# Reading an antibody interface on acylphosphatase

The surface this antibody covers is a stretch of β-sheet and the helix beside it, on an acylphosphatase from Bacillaceae. It mixes hydrophobic side chains, charges of both signs and the exposed backbone of a strand. The binder is an Fv, a pair of heavy and light variable domains.

Target sequence: MAKLHAHMIISGRVQGVGFRFTTLQLADKYGITGWVRNLPDSTVEIEAEGKAEQLYQFIDQIKAGPSRVAKVRNVELSISDQLINYRTFNLKH

Starting design: VH: EVQLVESGGGLVQPGGSLRLSCAASGFTVSSGAMHWVRQAPGKGLEWVASINPRFGRTSYADSVKGRFTISADTSKNTAYLQMNSLRAEDTAVYYCARRGDSAQIRGSNNALAYWGQGTLVTVSS VL: DIQMTQSPSSLSASVGDRVTITCRASQSVLDFLAWYQQKPGKAPKLLIYSADNLQSGVPSRFSGSRSGTDFTLTISSLQPEDFATYYCQQSARIPWTFGQGTKVEIK

This is the structural model for those sequences.
């Protein structure tokens, strides 16, 4: 019912392996808005907003490694009820 | 090796102010989040505030919002907790803390692997 | 807010005993659950992160497990240095919250 906001930093083999495109597909599947980007230290940053149940499912899929070649080693996660109110889910640079 | 050293605690009257410092070595404060956790005498642990200077993000416990401000100074490799409008219930040992190195960690990790020794803040008339 | 409820609040045990401490989250915290040990006058020490991963330098007699929102810390054979207070902590959702602590005392 209520929407939540999540900020995530994903470490591991997560750049150059289709991670961002697979994240877009997962966001569409679970009705998640926000963005995903690569960071200079080889991590991936995600901002995600959605209904609590769908957001937790999205997070679980990211943690499991959303593509066959991605290897997620760690997820830093902060969830709150302070929404930005993103309208879409995009790649960010 | 990571080290965190708190300072700035002391005795203060209700309504007063203090600034705590957390001097860091073995990593740069700009590279990841820093946290303050407090423990009232004889009580459990309470998260107080977090700062992630890399992403410009701060968060606070409801009990301290509007009164405490967390900040970081990258040139001094130090995090700060500015405490204003202090109350008796703010009396505690204040620890700064940081998560472990994510390169060696499997799974989900916001867990606090590194802690300072703590600094005591006493708010009393 | 997510409440973390530890059981028991205290226990008495002998060296060599198997000790189990539980922690229940009021809502899902995924596996963002840590266990800390604290001795009087000292900062907390991380034992377990991500519900079941042993922190470097922590003896293998410590282990953690998860079943849904129920988490368990187990000490397989209690040692004299293990008498302390133990805390669980969720770090999935702001505000981060700790359990109330479990004091493990010598019998």
């Amino acid at each position: 019912m209520a929407k939540l906001h999540a900020h995530m930093i994903i470490s591991g083999r997560v750049q150059g392996v289709g991670f961002r495109f697979t994240t877009l597909q997962l966001a569409d599947k679970y009705g998640i808005t926000g963005w995903v980007r690569n960071l200079p230290d080889s991590t991936v940053e995600i901002e995600a907003e959605g209904k609590a149940e769908q957001l937790y499912q999205f997070i679980d899929q990211i943690k499991a490694g959303p593509s066959r070649v991605a290897k997620v080693r760690n997820v830093e996660l902060s969830i709150s009820d302070q929404l930005i109110n993103y309208r879409t889910f995009n790649l960010k640079h | 090796e990571v080290q965190l050293v708190e300072s700035g605690g002391g005795l203060v009257q209700p309504g007063g102010s203090l600034r705590l410092s957390c001097a860091a070595s073995g990593f740069t404060v700009s590279s990841g989040a820093m946290h303050w956790v407090r423990q009232a005498p004889g009580k459990g642990l309470e998260w107080v505030a977090s700062i992630n200077p890399r992403f410009g993000r701060t968060s606070y416990a409801d009990s301290v919002k509007g009164r405490f401000t967390i900040s970081a100074d990258t040139s001094k490799n130090t995090a700060y907790l500015q405490m204003n409008s202090l109350r008796a219930e703010d009396t505690a040992v204040y620890y700064c803390a940081r998560r472990g190195d994510s390169a060696q960690i499997r799974g989900s990790n916001n867990a606090l692997a590194y802690w300072g020794q703590g600094t005591l803040v006493t708010v009393s008339s | 807010d997510i409440q973390m409820t530890q059981s028991p609040s205290s226990l008495s045990a002998s060296v060599g005993d198997r000790v189990t401490i539980t922690c229940r989250a009021s809502q899902s915290v995924l596996d963002f659950l840590a266990w800390y040990q604290q001795k009087p006058g000292k900062a907390p020490k991380l034992l377990i992160y991500s519900a079941d991963n042993l922190q470097s330098g922590v003896p293998s007699r410590f282990s953690g497990s998860r079943s849904g929102t129920d988490f368990t810390l187990t000490i397989s054979s209690l040692q004299p240095e293990d008498f302390a207070t133990y805390y669980c902590q969720q770090s999935a959702r702001i505000p981060w919250t700790f359990g109330q602590g479990t004091k493990v005392e010598i019998k």

Every structure here, and every gain, loss or tie, is computed rather than measured. Numbering runs sequentially along each chain, not by an antibody scheme. Binder residues are marked heavy or light, and all others belong to the target. Each design mutates the running best, initially the starting design.

## Design 1

What verdict would you give tyrosine in place of both heavy Phe55 and light Phe32, with leucine in place of light Ala92?

Result: Strongly unfavourable; predicted binding falls sharply.

Beforehand, heavy Phe55 rests on target His7, Ile9, Leu39 and Glu45, light Phe32 on Val75 and Leu77, and light Ala92 pairs its backbone with Ile79. The variant has no reliable docked structure, so we cannot tell which contact suffers.

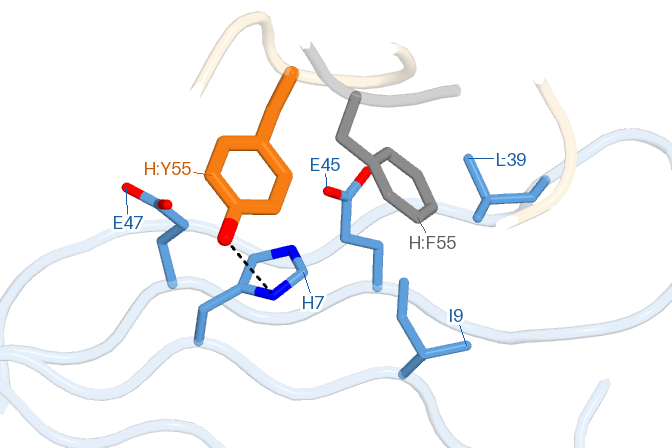
Tyrosine in place of heavy Phe55 near His7, Ile9, Leu39 and Glu45, with the old side chain gray, the new orange and target residues blue. Dashes in these pictures mark polar contacts in a single prediction; the text follows the consensus of the predictions, so the two can differ.

## Design 2

Do glutamate in place of heavy Ala103, aspartate in place of heavy Asn110 and isoleucine in place of light Leu30 impair binding?

Result: Yes, predicted binding is badly impaired.

Heavy Ala103 only grazes Arg73, but heavy Asn110 hydrogen-bonds to the Leu77 backbone and light Leu30 covers Tyr56 and Ile59. Aspartate lacks asparagine's amide donor, which might matter, though no dependable pose emerges to check.

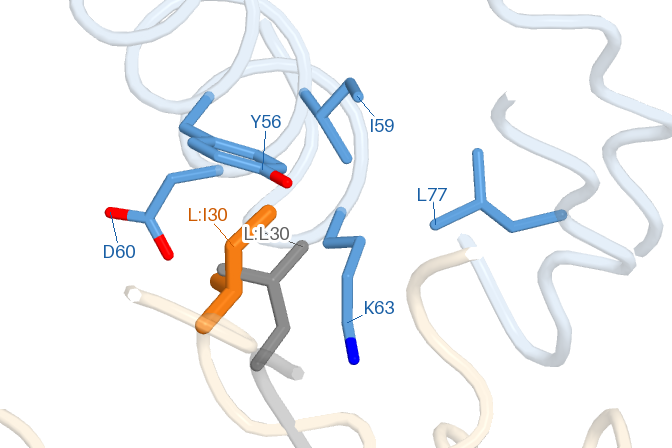
Isoleucine in place of light Leu30, near Tyr56, Ile59 and Lys63.

## Design 3

Up, down or flat: how does binding respond to glutamate in place of heavy Arg106 and tyrosine in place of light Phe32?

Result: Up, by prediction. Both mutations enter the running best.

Light Tyr32 keeps the Leu77 contact, leans on Lys63 and hydrogen-bonds to the Val75 backbone, while heavy Gly107 and Asn109 lose their backbone bonds to Val75. Heavy 106 only brushes Arg73 either way, but an acid plausibly suits that positive neighbour better. Either mutation could drive the gain.

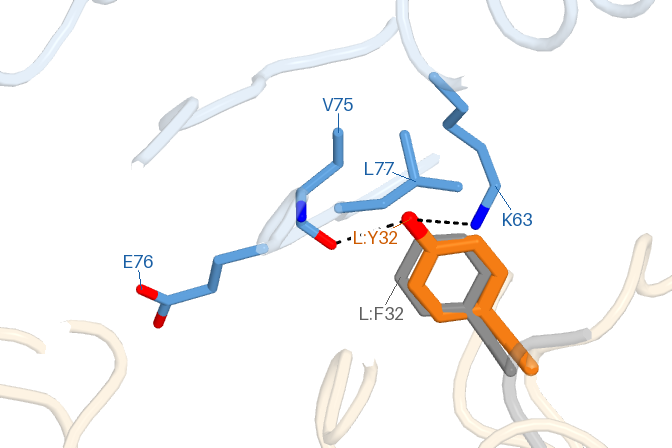
Tyrosine in place of light Phe32, beside Lys63, Val75 and Leu77.

## Design 4

True or false: glutamate in place of heavy Ser102, proline in place of heavy Glu106 and valine in place of light Ala92 would favour binding.

Result: False; they are predicted to disfavour it.

Heavy Glu102 adds a salt bridge to Arg73 and contact with Ser11, heavy Pro106 sits against Arg73, and light Val92 reaches Leu77 and Ile79. However, light Leu30 lets go of Ile59, and light Tyr32 stops packing on Lys63. Those losses along the helix may outweigh the additions.

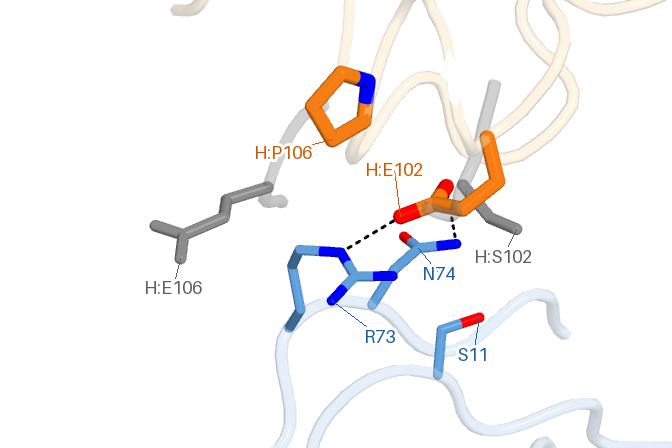
Glutamate in place of heavy Ser102 and proline in place of heavy Glu106, near Ser11, Arg73 and Asn74.

## Design 5

Do proline in place of heavy Ala33, glutamate in place of heavy Ala113 and histidine in place of light Arg93 cost us any binding?

Result: No, predicted binding gains. All three are carried forward.

Light His93 lies against Tyr56 as well as Ile79, and light Gln27 gains a hydrogen bond to Tyr56. Heavy Pro33 settles against Glu76, which alanine hardly reached, while heavy 113 makes no lasting contact. A compact ring may suit the Tyr56 patch, although histidine's contribution is not isolated.

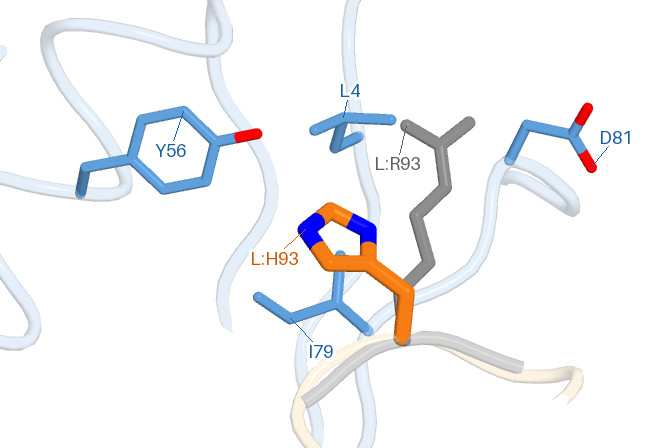
Histidine in place of light Arg93, near Leu4, Tyr56 and Ile79.

## Design 6

What is your verdict on isoleucine in place of heavy Pro33, phenylalanine in place of light Ser91 and aspartate in place of light His93?

Result: Very unfavourable; expected binding drops steeply.

The mutations replace side chains touching Glu76, Tyr56 and Ile79, and put a large ring where light Ser91 just skims Leu77. Crowding, or a charge beside hydrophobic Ile79, could be responsible, but the pose is too uncertain to say.

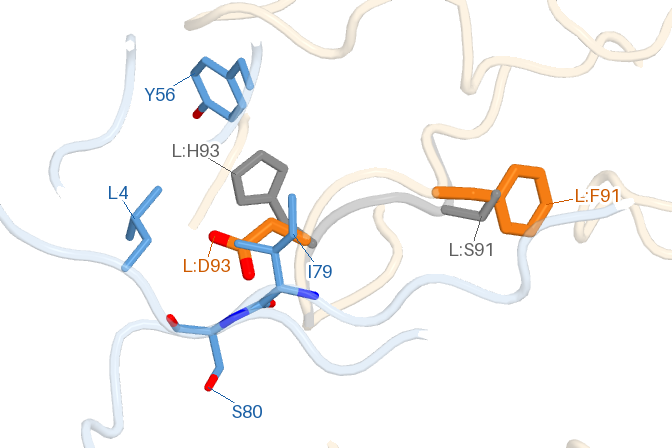
Aspartate in place of light His93 and phenylalanine in place of light Ser91, laid onto the earlier pose near Tyr56 and Ile79.

## Design 7

Is binding impaired by threonine in place of heavy Glu106, glycine in place of heavy Asn109 and tyrosine in place of light His93?

Result: Yes, modelled binding weakens.

Heavy Thr106 meets Arg73 but gives up the negative charge, and heavy Gly109 preserves the backbone bond to Asn74. Light Tyr93 stays on Ile79 and trades packing on Tyr56 for a hydrogen bond, while light Gln27 loses its own. The changes at heavy 106 and light 93 look the likelier causes.

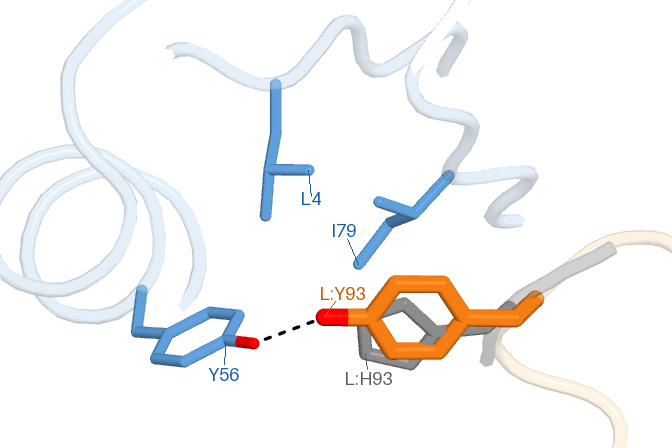
Tyrosine in place of light His93, near Leu4, Tyr56 and Ile79.

## Design 8

Does binding go up, down or stay flat with tyrosine in place of heavy Pro33 and glutamine in place of light His93?

Result: Far down, according to the prediction.

Heavy Tyr33 keeps Glu76 and hydrogen-bonds to His7, and heavy Arg99 takes up a bond to Asn74 as heavy Asn109 loses one. Light Gln93 holds only Ile79, and light Gln27 also releases Tyr56. New polar contacts apparently fail to make up for a looser hold on that ring.

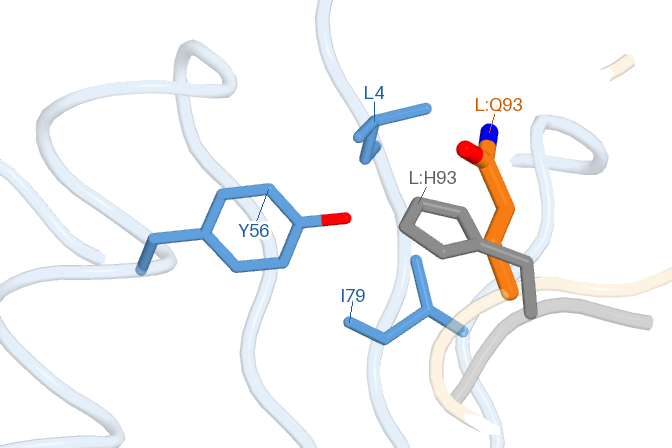
Glutamine in place of light His93, near Leu4, Tyr56 and Ile79.

## Design 9

True or false: arginine in place of heavy Asn52 and tyrosine in place of light Ala92 would improve on the running best.

Result: False; predicted binding is much weaker.

In the running best, heavy Asn52 hydrogen-bonds to Glu76 and light Ala92 pairs with the Ile79 backbone. Both replacements are far larger, and bulk could obstruct such close pairing. No trustworthy complex is available to confirm this.

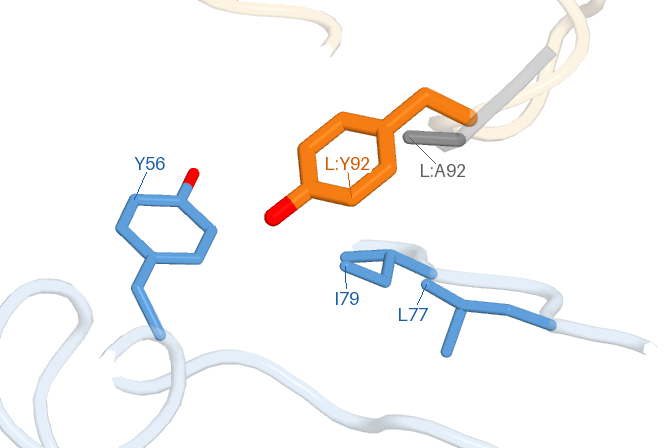
Tyrosine in place of light Ala92, near Tyr56, Leu77 and Ile79.

## Design 10

Is there a binding cost to aspartate in place of heavy Ser102, phenylalanine in place of heavy Glu106 and arginine in place of heavy Asn109?

Result: Yes, a large predicted loss.

Heavy Arg109 retains the backbone bond to Asn74 but brings positive charge close to Lys63, probably repelling it. Heavy Asp102 loses serine's faint touch on Arg73, and heavy Phe106 only grazes Arg73 and Asn74. Light Gln27 and Leu30 also release Tyr56 and Ile59, respectively.

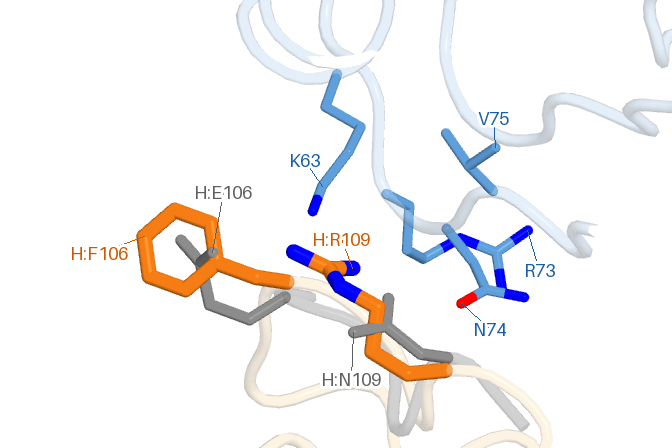
Arginine in place of heavy Asn109 and phenylalanine in place of heavy Glu106, near Lys63, Arg73 and Asn74.

## Design 11

How would you judge proline in place of heavy Gly32, glutamate in place of heavy Ala103 and glycine in place of heavy Asn109?

Result: Favourable; predicted binding goes up, and all three join the running best.

The contacts explain little. Heavy Pro32 stays off the target, heavy Glu103 just brushes Arg73, and heavy Gly109 keeps the Asn74 bond, which needs no side chain. Loop shape or charge complementarity may help. The glutamate and glycine appeared in designs 2 and 7, so a losing combination need not condemn each member.

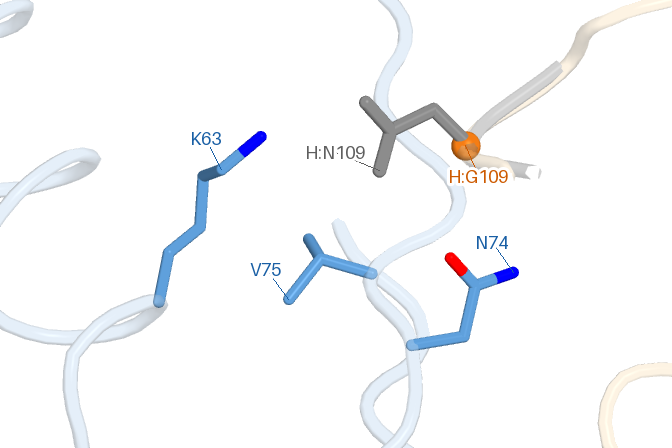
Glycine in place of heavy Asn109, near Lys63, Asn74 and Val75.

## Design 12

Do leucine in place of light His93 and tryptophan in place of light Ile94 impair binding?

Result: Yes, severely, in the model.

Light Trp94 keeps the backbone pairing with Ile79 and adds contact with Ser78. Light Leu93 still touches Ile79 but leaves Tyr56. This echoes design 8, though tryptophan's bulk could also contribute.

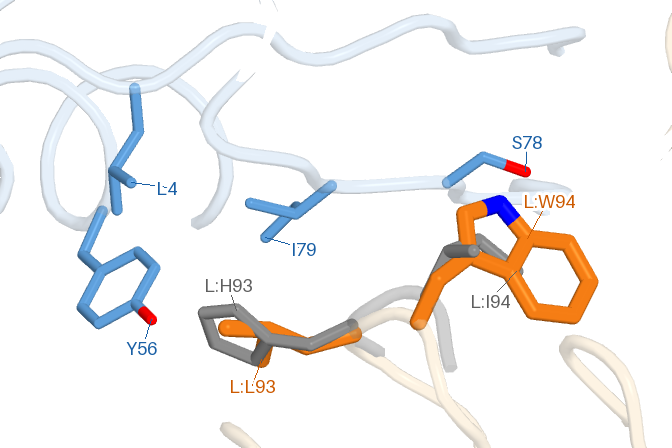
Leucine in place of light His93 and tryptophan in place of light Ile94, near Tyr56, Ser78 and Ile79.

## Design 13

Up, down or flat for leucine in place of heavy Phe55, threonine in place of heavy Asn110 and glycine in place of light Leu30?

Result: Sharply down, as computed.

Heavy Phe55 loses the ring that covers Ile9, Leu39 and Glu45, heavy Asn110 the amide that bonds to Leu77, and light Leu30 the whole side chain that meets Tyr56 and Ile59. Any could matter, and no convincing pose remains to separate them.

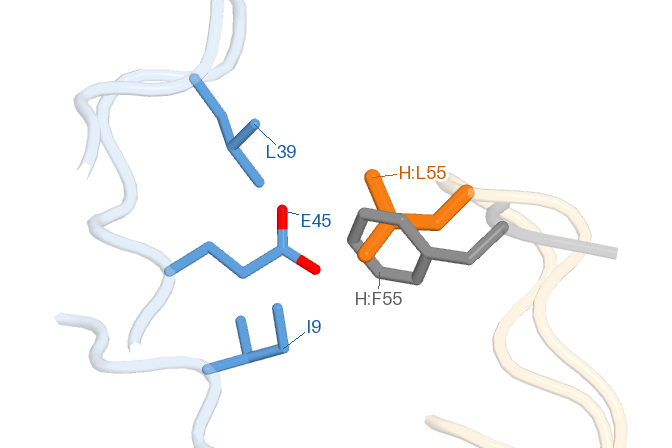
Leucine in place of heavy Phe55, near Ile9, Leu39 and Glu45.

## Design 14

True or false: isoleucine in place of both light Leu30 and light Tyr32 would favour binding.

Result: False; it is predicted to disfavour binding strongly.

Light Ile30 still covers Tyr56 and Ile59. Light Ile32, however, hardly reaches Lys63 or Leu77 and cannot make tyrosine's hydrogen bonds to Lys63 and the Val75 backbone. That points to the missing ring and hydroxyl as the likelier cause.

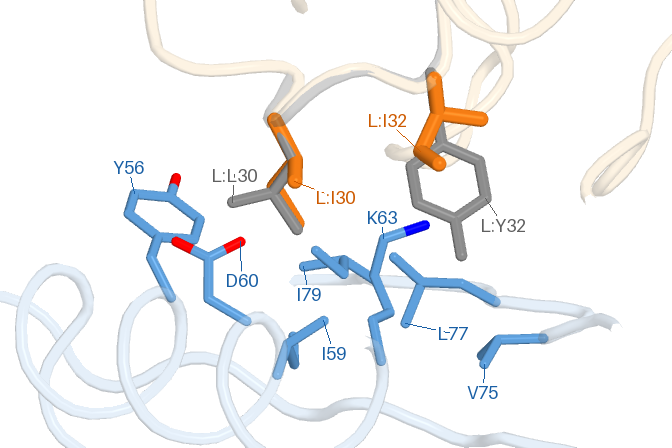
Isoleucine in place of light Leu30 and Tyr32, near Tyr56, Ile59, Lys63, Val75 and Leu77.

## Design 15

Do we lose anything with histidine in place of heavy Arg57, serine in place of heavy Glu106 and methionine in place of heavy Gly107?

Result: Yes, expected binding falls.

Heavy His57 keeps His7 but forfeits the salt bridge to Glu47. Heavy Ser106 gives up the bridge that glutamate makes to Lys71 in the running best, and scarcely meets Arg73. Heavy Met107 swaps a backbone bond with Arg73 for packing on Val72 and Arg73, seemingly too little compensation.

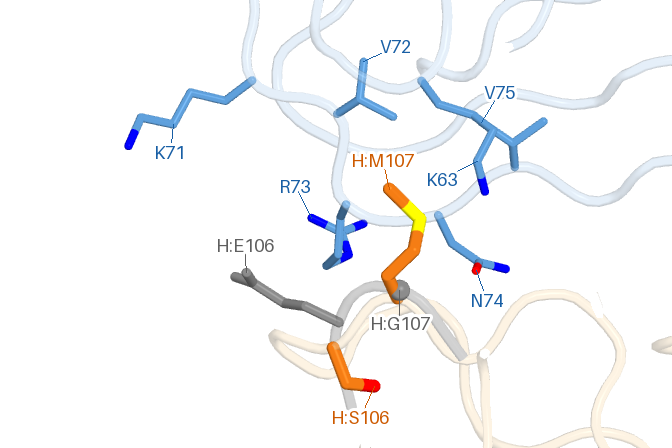
Methionine in place of heavy Gly107 and serine in place of heavy Glu106, near Lys71, Val72 and Arg73.

## Design 16

What verdict fits isoleucine in place of heavy Phe55, alanine in place of heavy Gly107 and valine in place of light Ala92?

Result: Highly unfavourable; modelled binding plunges.

Heavy Ile55 holds Ile9 but misses Leu39 and Glu45. Heavy Ala107 loses the Arg73 backbone bond, and heavy Arg99, Glu106 and Ser108 loosen from Glu76, Arg73 and Asn74, respectively. Even a methyl group may disturb this loop. Light Val92 adds packing on Leu77 and Ile79 without rescuing the design.

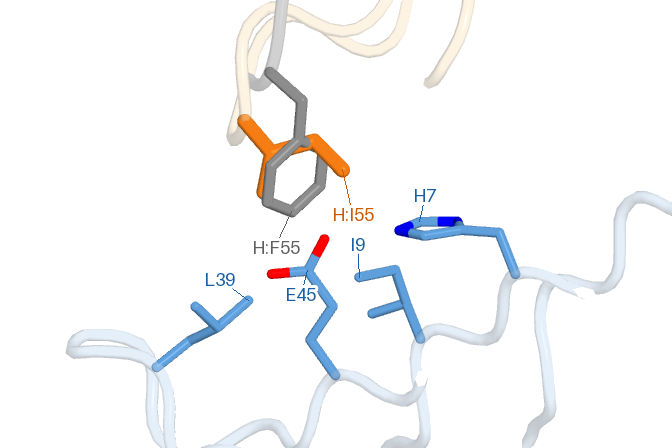
Isoleucine in place of heavy Phe55, near His7, Ile9, Leu39 and Glu45.

## Design 17

Do arginine in place of heavy Asn52 and leucine in place of light Ser28 impair binding?

Result: No; predicted binding is about level, and the running best stands.

Heavy Arg52 exchanges a marginal touch on Glu76 for packing and a hydrogen bond with His7. Light Leu28 stays on Tyr56 and adds a backbone hydrogen bond to it. The extra contacts bring no clear gain, but arginine's tolerance here shifts suspicion in design 9 toward light Tyr92.

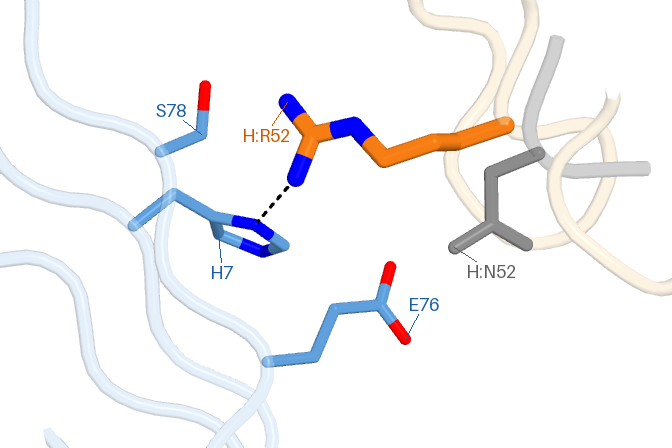
Arginine in place of heavy Asn52, near His7, Glu76 and Ser78.

## Design 18

Up, down or flat: what follows from leucine in place of heavy Pro53, threonine in place of heavy Glu103 and valine in place of light Ala92?

Result: Down, by a wide predicted margin.

The antibody docks differently. Light Val92 abandons the Ile79 backbone for contact with Ala52 and Tyr56, and heavy Thr103 bonds through its backbone to Asn74. Heavy 53 has no lasting contact before or after, though removing proline may reshape its loop. The trigger for the shift is unclear.

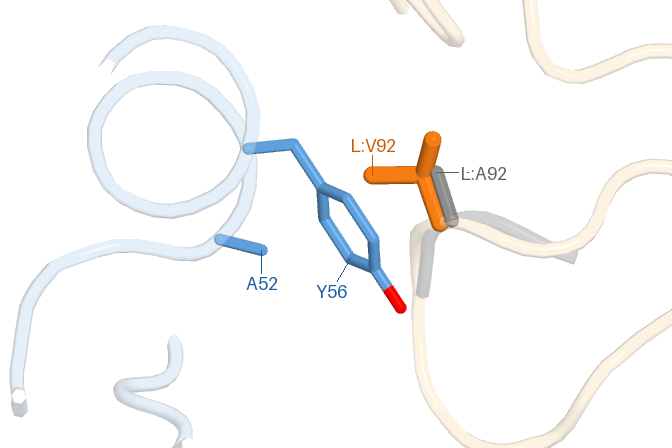
Valine in place of light Ala92 near target Ala52 and Tyr56, with the old binder laid onto the new pose.

## The best design

Design 11 is the overall best, with a confidently modelled interface and far better predicted binding than the start. It carries heavy Pro32, Pro33, Glu103, Glu106, Gly109 and Glu113, plus light Tyr32 and His93.

Final design: VH: EVQLVESGGGLVQPGGSLRLSCAASGFTVSSPPMHWVRQAPGKGLEWVASINPRFGRTSYADSVKGRFTISADTSKNTAYLQMNSLRAEDTAVYYCARRGDSEQIEGSGNALEYWGQGTLVTVSS VL: DIQMTQSPSSLSASVGDRVTITCRASQSVLDYLAWYQQKPGKAPKLLIYSADNLQSGVPSRFSGSRSGTDFTLTISSLQPEDFATYYCQQSAHIPWTFGQGTKVEIK

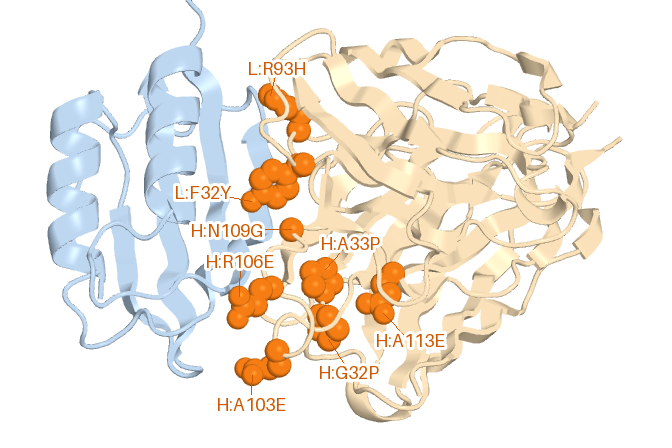
The whole final complex, with the target pale blue, the binder pale orange and side chains that differ from the start as orange spheres.

## What this target wants

The predictions favour close backbone contact with the target strand from Arg73 to Ile79. Heavy Ser102 and residues 107 to 109 hold one end, heavy Asn110 bonds to Leu77, and light Ala92 and Ile94 pair with Ile79. Small residues look safest at heavy 107 and 109 and light 92.

Around that strand, they favour phenylalanine at heavy 55 over Ile9 and Leu39, leucine at light 30 on Tyr56 and Ile59, and histidine at light 93 against Tyr56 and Ile79. Tyrosine at light 32 supplies both packing and hydrogen bonds between helix and strand.

They also favour matched charges: heavy Arg54, Arg57 and Arg99 opposite Asp41, Glu47 and Glu76, heavy Glu106 by Lys71 and Arg73, and light Asp31 opposite Lys63.

The predictions argue against positive charge near Lys63, bulk at the backbone pairings, and trading established contacts for new ones. Because every design changes several residues together, these single-position preferences remain inferences.